Scientist: The target is a cupin domain-containing protein, with this sequence: MSEKKVLDNIMNREGGIPRALNVGIEGRVYHGDHSTAMVAYFEPNAGGKLHQHPQEQWGFVIEGSGWRVHEDHEIPCQKGDFWVTPGGILHTVRAGAEGLVLLDIFAPAREDYRQSGAGWGDAKMQD

The starting minibinder is: GFPGFEDMTPEEQIEFLREQDREDYDRYERLIRRQERARRRGDGAGRRRQLRKARRLDRRLIRTMRLYNEAKAELKAELAAEANQ

Predicted complex (target, then binder):
């Protein structure tokens, strides 16, 4: 719809469904019909735990800088960078000294994120 | 528990919990990497062993995060009270 209003503003930090991801990392989650968006706010030097999920994930650096962390390597990223991570790949992000605001988009939607909660929402670790 | 934690100021608690989170996250990351290597080798027993350790550590990480957020809320309340004096 060409006249649809902006759902929310990333910089207000009060929208969406709250999710405490990690020490120093907060998330705000928004759902579309076929996808889930989450804005993650990182304190300086905060790093997320390595995790994986079946959804592919787009990442967009809105503010600050950091590193995309993969199993065997890290890739620096800065404001304006974007990427896609295939489903099933171990990954996370670590903020640089200035902190980081990251927009994540998952497809298909993250059903495990429809309620407020804690952690990155990894599927159950198999016993 | 952490000895002396309740005697710390919120600022001291925040810094302490950041350090605990960093130490536990480093351990957690190592366990996750080990379980993935075991999965690739077809070592089901090895993978399950690492995942059990990671799950216990994940619960500890979540508790640390909750305490951290509580300490931040307490610091915010103290600063607000000081601003009203």
């Amino acid at each position: 719809m060409s006249e649809k209003k902006v759902l929310d503003n990333i910089m207000n930090r009060e929208g969406g469904i709250p999710r405490a991801l990690n020490v120093g990392i907060e998330g705000r989650v928004y759902h579309g019909d076929h996808s889930t968006a989450m804005v993650a706010y990182f304190e300086p030097n905060a790093g997320g735990k390595l995790h994986q999920h079946p959804q592919e994930q787009w990442g967009f650096v809105i503010e600050g800088s950091g590193w995309r962390v993969h199993e065997d390597h890290e890739i620096p990223c800065q404001k304006g960078d974007f990427w896609v991570t295939p489903g099933g790949i171990l990954h996370t992000v670590r903020a640089g000294a200035e902190g980081l605001v990251l927009l994540d988009i998952f497809a298909p939607a993250r059903e495990d994120y429809r309620q407020s909660g804690a952690g990155w929402g990894d599927a159950k670790m198999q016993d | 528990g952490f000895p002396g934690f309740e005697d710390m100021t919120p600022e001291e608690q925040i810094e302490f919990l950041r350090e605990q989170d960093r130490e536990d996250y480093d351990r957690y990351e190592r366990l996750i990497r080990r379980q993935e290597r075991a999965r690739r080798r077809g070592d089901g027993a090895g993978r399950r062993r690492q995942l059990r350790k990671a799950r216990r550590l994940d619960r500890r990480l979540i508790r640390t995060m909750r305490l951290y957020n509580e300490a931040k809320a307490e610091l915010k309340a103290e600063l607000a009270a000081e601003a009203n004096q």

Colleague: All structures and outcomes here are computed predictions, with no binding measurements behind them.

Scientist: Do the binder mutations Tyr28Asp, Asp58Asn and Tyr68Arg together improve or spoil binding?

Colleague: They are predicted to spoil it badly. In the starting binder, Tyr28 on helix 1 rests against target Lys49 and Met125. On helix 2, Asp58 forms a salt bridge with target Lys49, while Tyr68 contacts target Val23 and hydrogen-bonds to target Glu43. The variant cannot be placed reliably, and no single mutation can be blamed. The starting design stays.

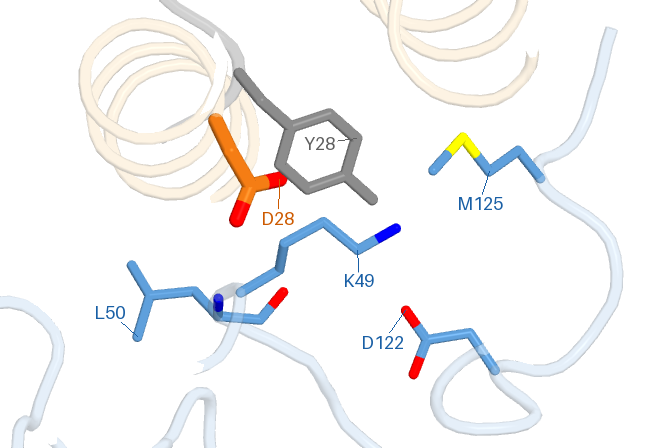
Tyr28Asp is laid onto the earlier pose near target Lys49 and Met125, with the old side chain gray, the new one orange and target residues blue. These views use one predicted model apiece and draw its polar contacts as dashes; the description keeps to bonds found in a majority of the models.

Scientist: Is a variant with Asp21Asn, Tyr25His and Ile32Leu worth synthesizing for tighter binding?

Colleague: Likely so, since predicted binding improves. All three sit on helix 1. Binder Asn21 keeps the contact with target Val23, and His25, like the tyrosine, lies against target Gly48 and Lys49 and hydrogen-bonds to that glycine's backbone. Binder Leu32 gives up isoleucine's packing against target Leu90 and only grazes target Leu50 and Met125. These contacts don't explain the gain, but this becomes the best design so far.

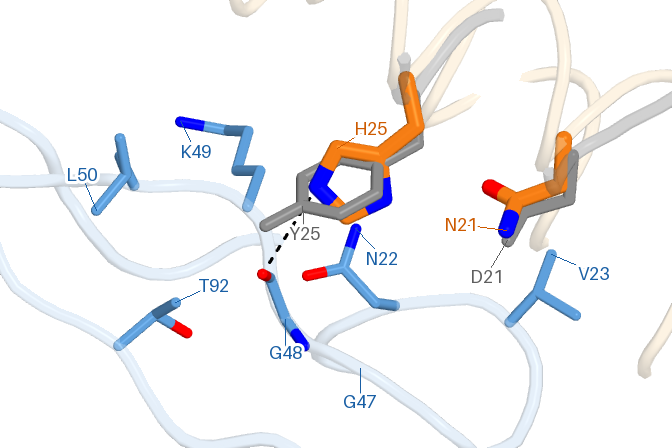
Tyr25His and Asp21Asn are shown with target Asn22, Val23, Gly48 and Lys49.

Scientist: Is Asn69Tyr a favourable change?

Colleague: No, it is predicted to be unfavourable, and it is dropped. Asn69 on binder helix 2 only brushes target Ala20. Tyrosine lies against target Ala20 and Glu26 and hydrogen-bonds to the target backbone at Asn22, Gly24 and Ile25. However, binder Met65 loses its contact with target Val23, so the ring may make its new contacts at the expense of existing packing.

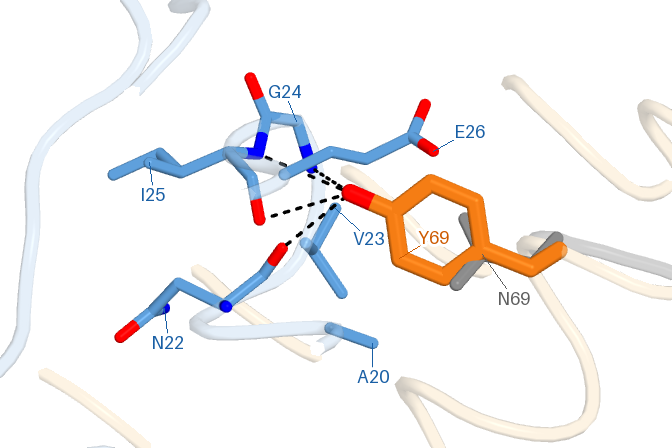
Asn69Tyr is shown with target Ala20, Asn22, Gly24, Ile25 and Glu26.

Scientist: With Asn21Trp, His25Ser and Arg55Asp, does the binder lose or gain affinity?

Colleague: It loses a great deal of predicted affinity, so none is kept. Binder Asn21 and His25 normally meet target loops, while Arg55 on helix 2 hydrogen-bonds to the backbone of target Lys124 and lies along target Met125 and Asp127. Placing an aspartate near that acidic residue could cause repulsion, but the variant has no dependable pose and the three effects can't be separated.

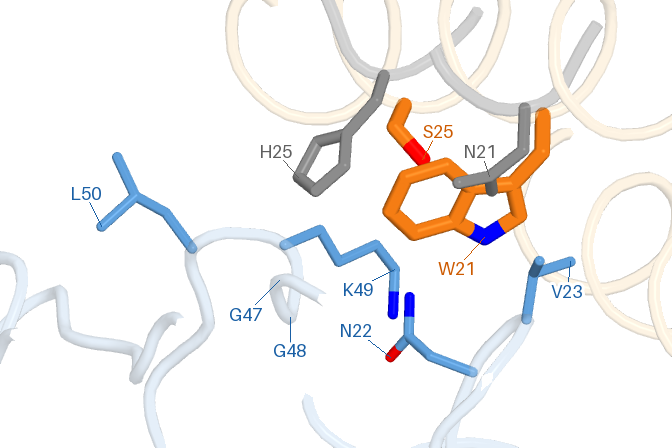
Asn21Trp and His25Ser are shown with target Val23, Gly48 and Lys49.

Scientist: How does binding shift, if at all, with His25Gln, Leu32Asn and Arg55Asn?

Colleague: It shifts downward in the prediction, so these are set aside. Binder Gln25 hydrogen-bonds to target Asn22 and the backbone of target Gly47 and Lys49, while binder Asn32 only skims target Leu50. Binder Asn55 makes no lasting contact, and binder Tyr28 loses target Met125. A looser hold on that methionine's loop may outweigh the added hydrogen bonds.

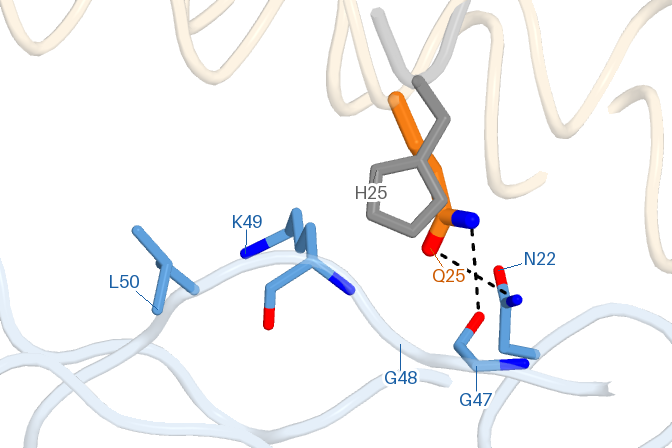
His25Gln is shown with target Asn22, Gly47, Gly48 and Lys49.

Scientist: Any binding benefit from Arg55Trp alone?

Colleague: None. It is a large predicted liability, and arginine stays. Its flexible side chain follows the target loop from Lys124 to Asp127, whereas the tryptophan variant finds no convincing placement. A bulky, rigid ring may simply not fit there.

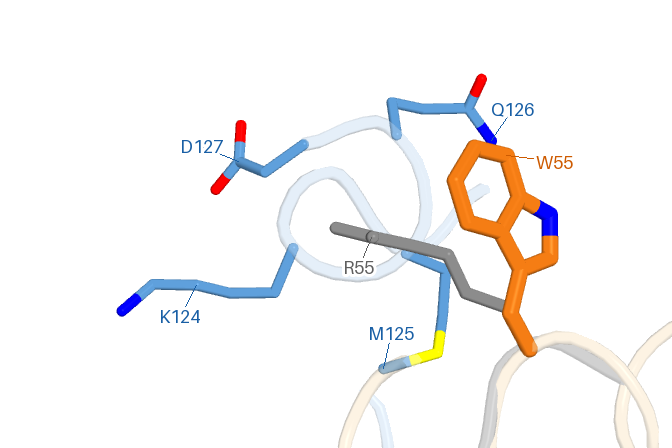
Arg55Trp is laid onto the earlier pose beside target Lys124, Met125 and Asp127.

Scientist: Does His25Leu tend to improve or spoil binding?

Colleague: It tends to improve modelled binding. Leucine gives up histidine's hydrogen bond to the backbone of target Gly48 but still rests against target Lys49. Binder Leu61 now meets that lysine too, and binder Glu29 meets target Leu50. Lysine has a long hydrocarbon stem, which plausibly suits a nonpolar neighbour. Leu25 joins the best design so far.

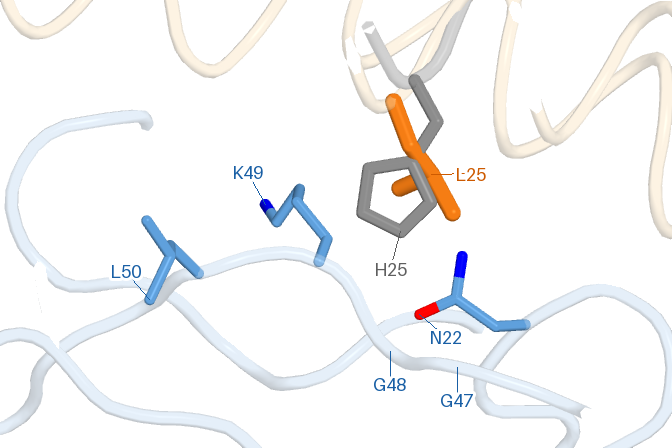
His25Leu is shown with target Gly48, Lys49 and Leu50.

Scientist: Is Glu29Asn worth making if I want tighter binding?

Colleague: Probably, as it is expected to bind better. Glu29 on binder helix 1 just leans on target Leu50. Asparagine keeps that contact and hydrogen-bonds to the backbone of target Gly48 and Leu50. Its short amide can both donate and accept hydrogen bonds, which likely suits an exposed loop backbone. Binder Asn21 also gains a hydrogen bond to target Asn22, although helix 2 loses some packing. Asn29 is carried forward.

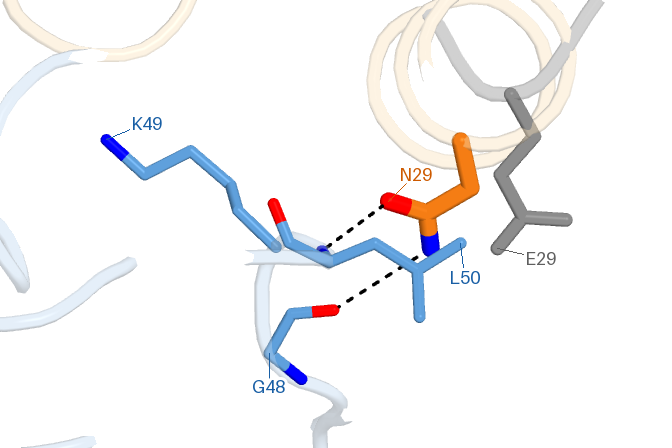
Glu29Asn is shown with target Gly48, Lys49 and Leu50.

Scientist: Would Arg47Ser be favourable for binding?

Colleague: It is predicted to be neutral. Arg47 on binder helix 2 only grazes target Lys124 and Gln126, so there seems little to lose when serine makes no lasting contact. Arginine is retained.

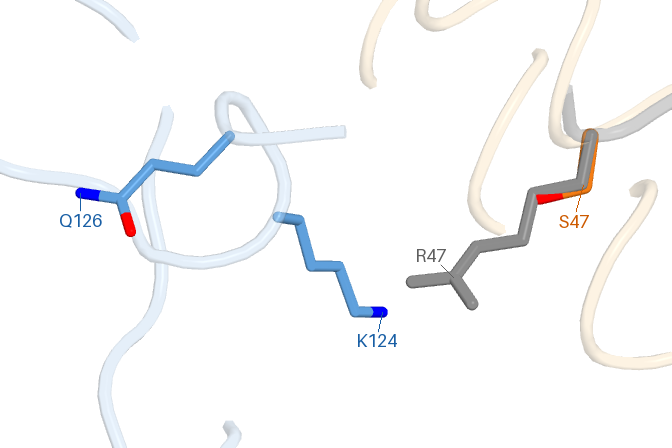
Arg47Ser is shown with target Lys124 and Gln126.

Scientist: Does Ile62Leu lose or gain affinity against the best design so far?

Colleague: Neither, by the prediction. This helix 2 position trades a glancing contact with target Lys49 for one with target Ala118, and binder Leu51 slips off target Met125. Both isomers seem peripheral to the interface, and isoleucine stays.

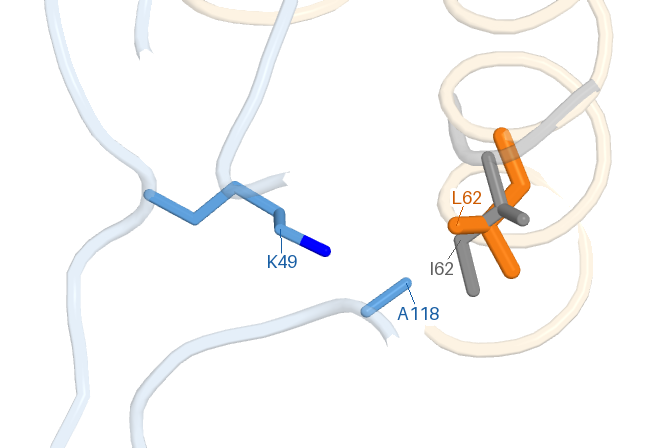
Ile62Leu is shown with target Lys49 and Ala118.

Scientist: Which way, if any, does binding move with Asn29Leu?

Colleague: Predicted binding falls sharply. Leucine touches target Leu50 and Val69, but its side chain cannot make asparagine's hydrogen bonds to the target backbone. The binder shifts position, forming salt bridges to target Arg94 and Glu74 while its Leu32 loses target Leu90. Since asparagine outperforms both glutamate and leucine, its backbone pairing probably helps hold the helix in place. Asn29 remains.

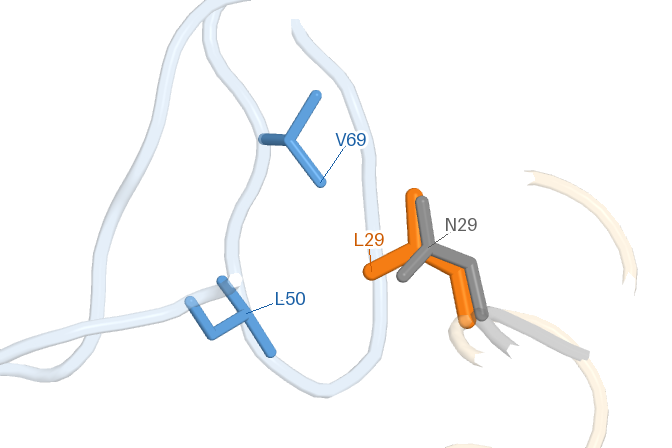
Asn29Leu is shown by target Leu50 and Val69, with the old binder laid onto the new pose.

Scientist: Any benefit from Leu25Ile?

Colleague: No predicted benefit or harm, so leucine stays. Isoleucine still covers target Gly48 and Lys49, though no longer Gly47. The hydrogen bonds from binder Asn21 to target Asn22 and from binder Asn29 to target Gly48 disappear, suggesting that neither is essential here. The bond to the backbone of target Leu50 survives.

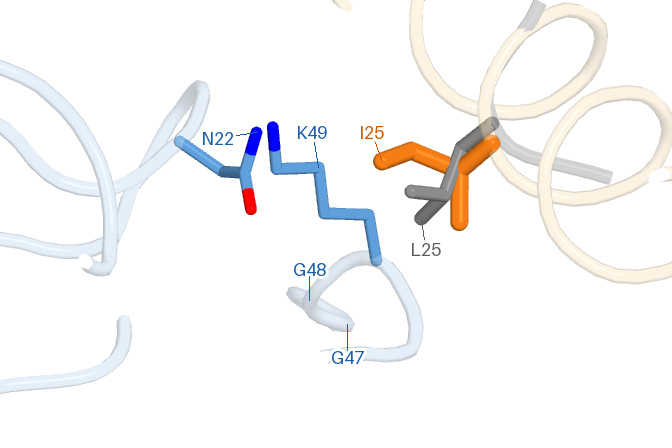
Leu25Ile is shown with target Asn22, Gly47, Gly48 and Lys49.

Scientist: Do Arg18Asp, Asp58Thr and Lys72Leu together help or hurt binding?

Colleague: They hurt predicted binding severely and are discarded. Each removes a salt bridge: binder Arg18 and Lys72 pair with target Glu43, and binder Asp58 with target Lys49. No trustworthy pose emerges. The charge pairs probably matter as a group, but this trial can't rank them.

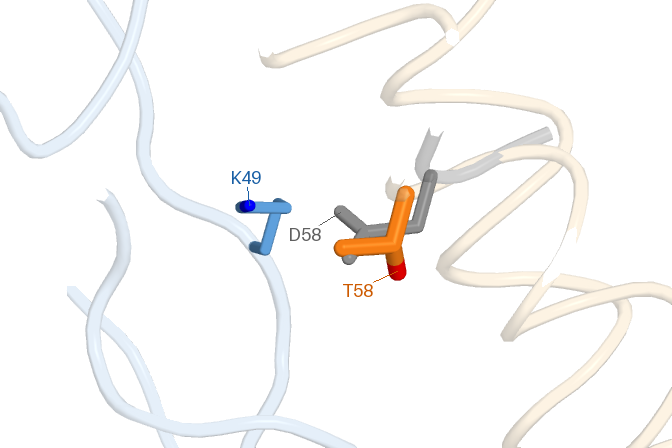
Asp58Thr is laid onto the earlier pose beside target Lys49.

Scientist: Is the combination of Glu36Met, Leu61Asp and Asn69Gln worth synthesizing?

Colleague: No, it is expected to bind worse. Binder Met36 keeps the contact with target Glu71 without the like charge, binder Asp61 adds a salt bridge to target Lys49, and binder Gln69 merely brushes target Glu26. Binder Asn29 loses its bond to target Gly48, but that was tolerated with Leu25Ile, so the contacts offer no clear explanation. The best design so far stands.

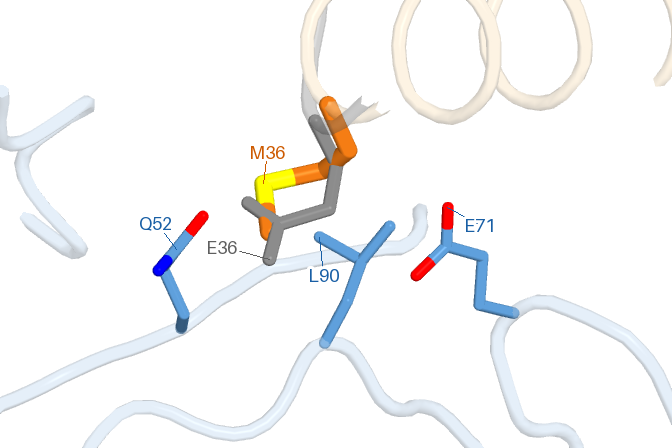
Glu36Met is shown with target Gln52, Glu71 and Leu90.

Scientist: Is Arg47Lys a favourable mutation?

Colleague: It is computed to be neither favourable nor harmful, and isn't adopted. Lysine keeps the charge and swaps faint contacts with target Lys124 and Gln126 for one with target Asp127. Like the serine result, this suggests the position contributes little.

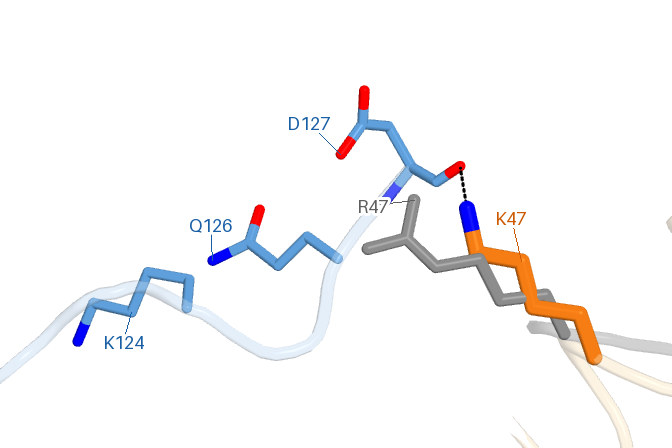
Arg47Lys is shown with target Lys124, Gln126 and Asp127.

Scientist: Is affinity lost or gained with Arg40Thr?

Colleague: Predicted affinity is about the same. Arg40 on binder helix 1 forms a salt bridge with target Glu71, while threonine has no stable contact. Perhaps water competes for those charges enough that the pair adds little. The design keeps arginine.

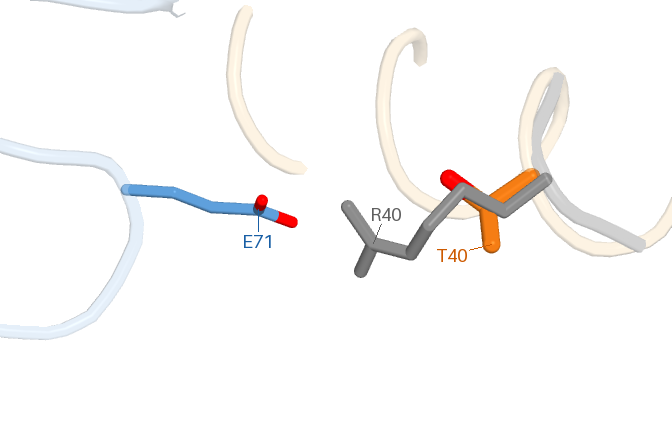
Arg40Thr is shown with target Glu71.

Scientist: How does binding shift, if at all, with Glu36Asn?

Colleague: It doesn't shift appreciably in the prediction. On helix 1, asparagine removes a negative charge near target Glu71, hydrogen-bonds to target Gln52 and Glu71, and touches target Leu90. The better-looking contacts don't account for the flat result, and glutamate stays.

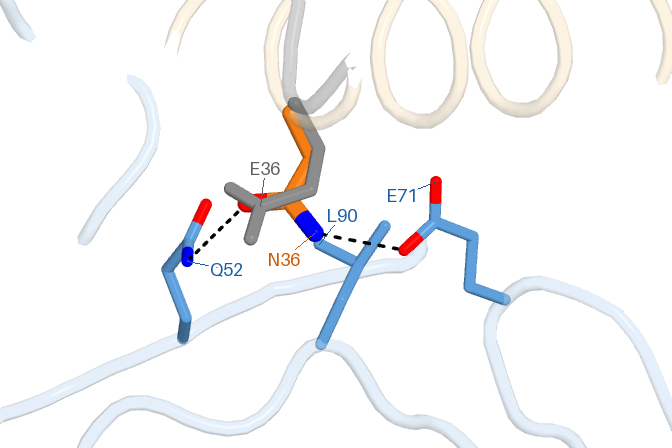
Glu36Asn is shown with target Gln52, Glu71 and Leu90.

Scientist: Any binding benefit from Arg55Leu?

Colleague: Neither benefit nor harm is predicted, so arginine remains. In the best design so far, Arg55 simply lies against target Met125. Leucine does likewise and also reaches target Ala123. The positive charge seems dispensable here, which fits the idea that tryptophan's problem is its shape.

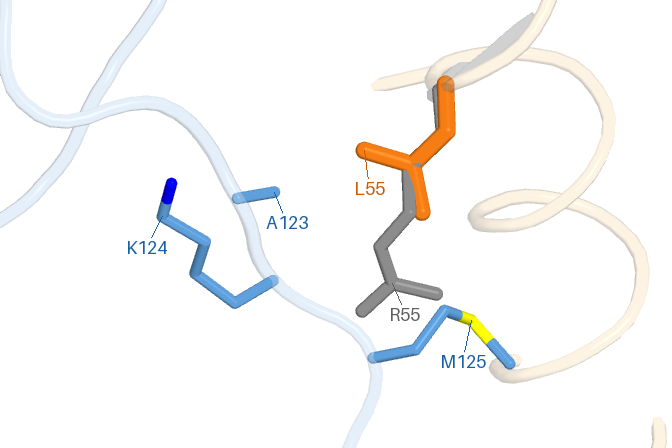
Arg55Leu is shown with target Ala123, Lys124 and Met125.

Scientist: Do Arg18Gln, Arg47Lys and Tyr68Leu improve or spoil binding?

Colleague: They spoil modelled binding considerably and aren't kept. Binder Gln18 loses the salt bridge to target Glu43, and binder Leu68 keeps target Val23 but loses tyrosine's packing and hydrogen bond with that glutamate. Because Arg47Lys alone is neutral, the damage probably comes from one or both of the others.

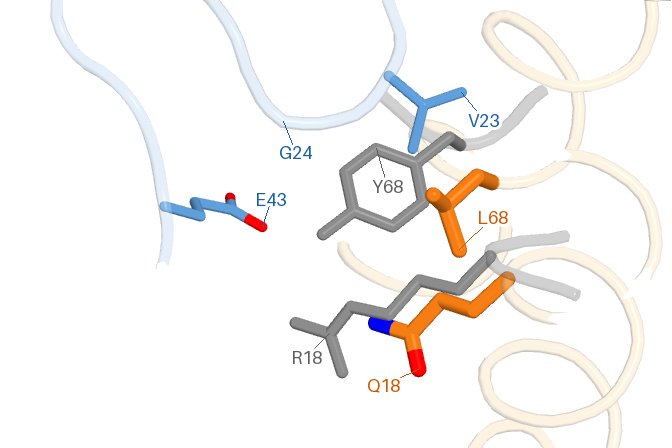
Tyr68Leu and Arg18Gln are shown with target Val23, Gly24 and Glu43.

Scientist: Which design is best overall?

Colleague: The one carrying Asp21Asn, Tyr25Leu, Glu29Asn and Ile32Leu, all on helix 1. It is predicted to bind far better than the start, with a confidently modelled interface.

Its sequence is: GFPGFEDMTPEEQIEFLREQNREDLDRYNRLLRRQERARRRGDGAGRRRQLRKARRLDRRLIRTMRLYNEAKAELKAELAAEANQ

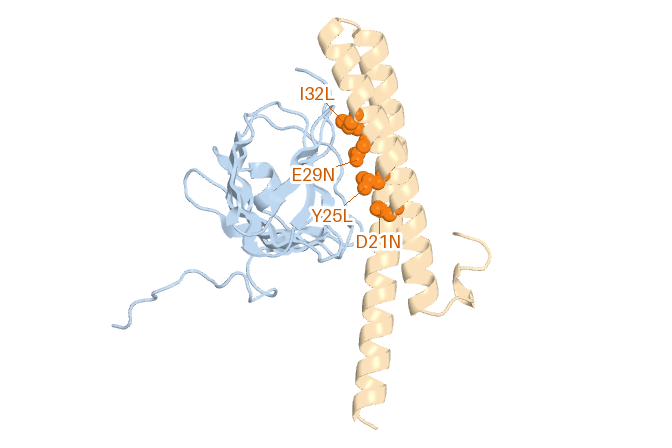
The final complex shows the target in pale blue and the binder in pale orange, with side chains that differ from the start as orange spheres.

Scientist: What does this target want from a binder?

Colleague: The predictions favour a close fit to the target loop from Gly47 to Leu50, with leucine or isoleucine at binder position 25 for packing and asparagine at 29 for backbone hydrogen bonds. Binder Asn21 and Leu32 flank these, though their individual worth is untested.

They also favour keeping binder Arg18, Tyr68 and Lys72 around target Glu43, and binder Tyr28 and Asp58 at target Lys49, although that evidence comes from combined mutations. Binder Met65 supplies nonpolar packing along target Ala20 to Val23, and either arginine or leucine at binder position 55 can cover target Met125.

Binder positions 36, 40, 47 and 62 tolerate the single mutations tried, without predicted gain. The predictions argue against tryptophan at 55, leucine at 29, tyrosine at 69, and stripping target Glu43 and Lys49 of their partners.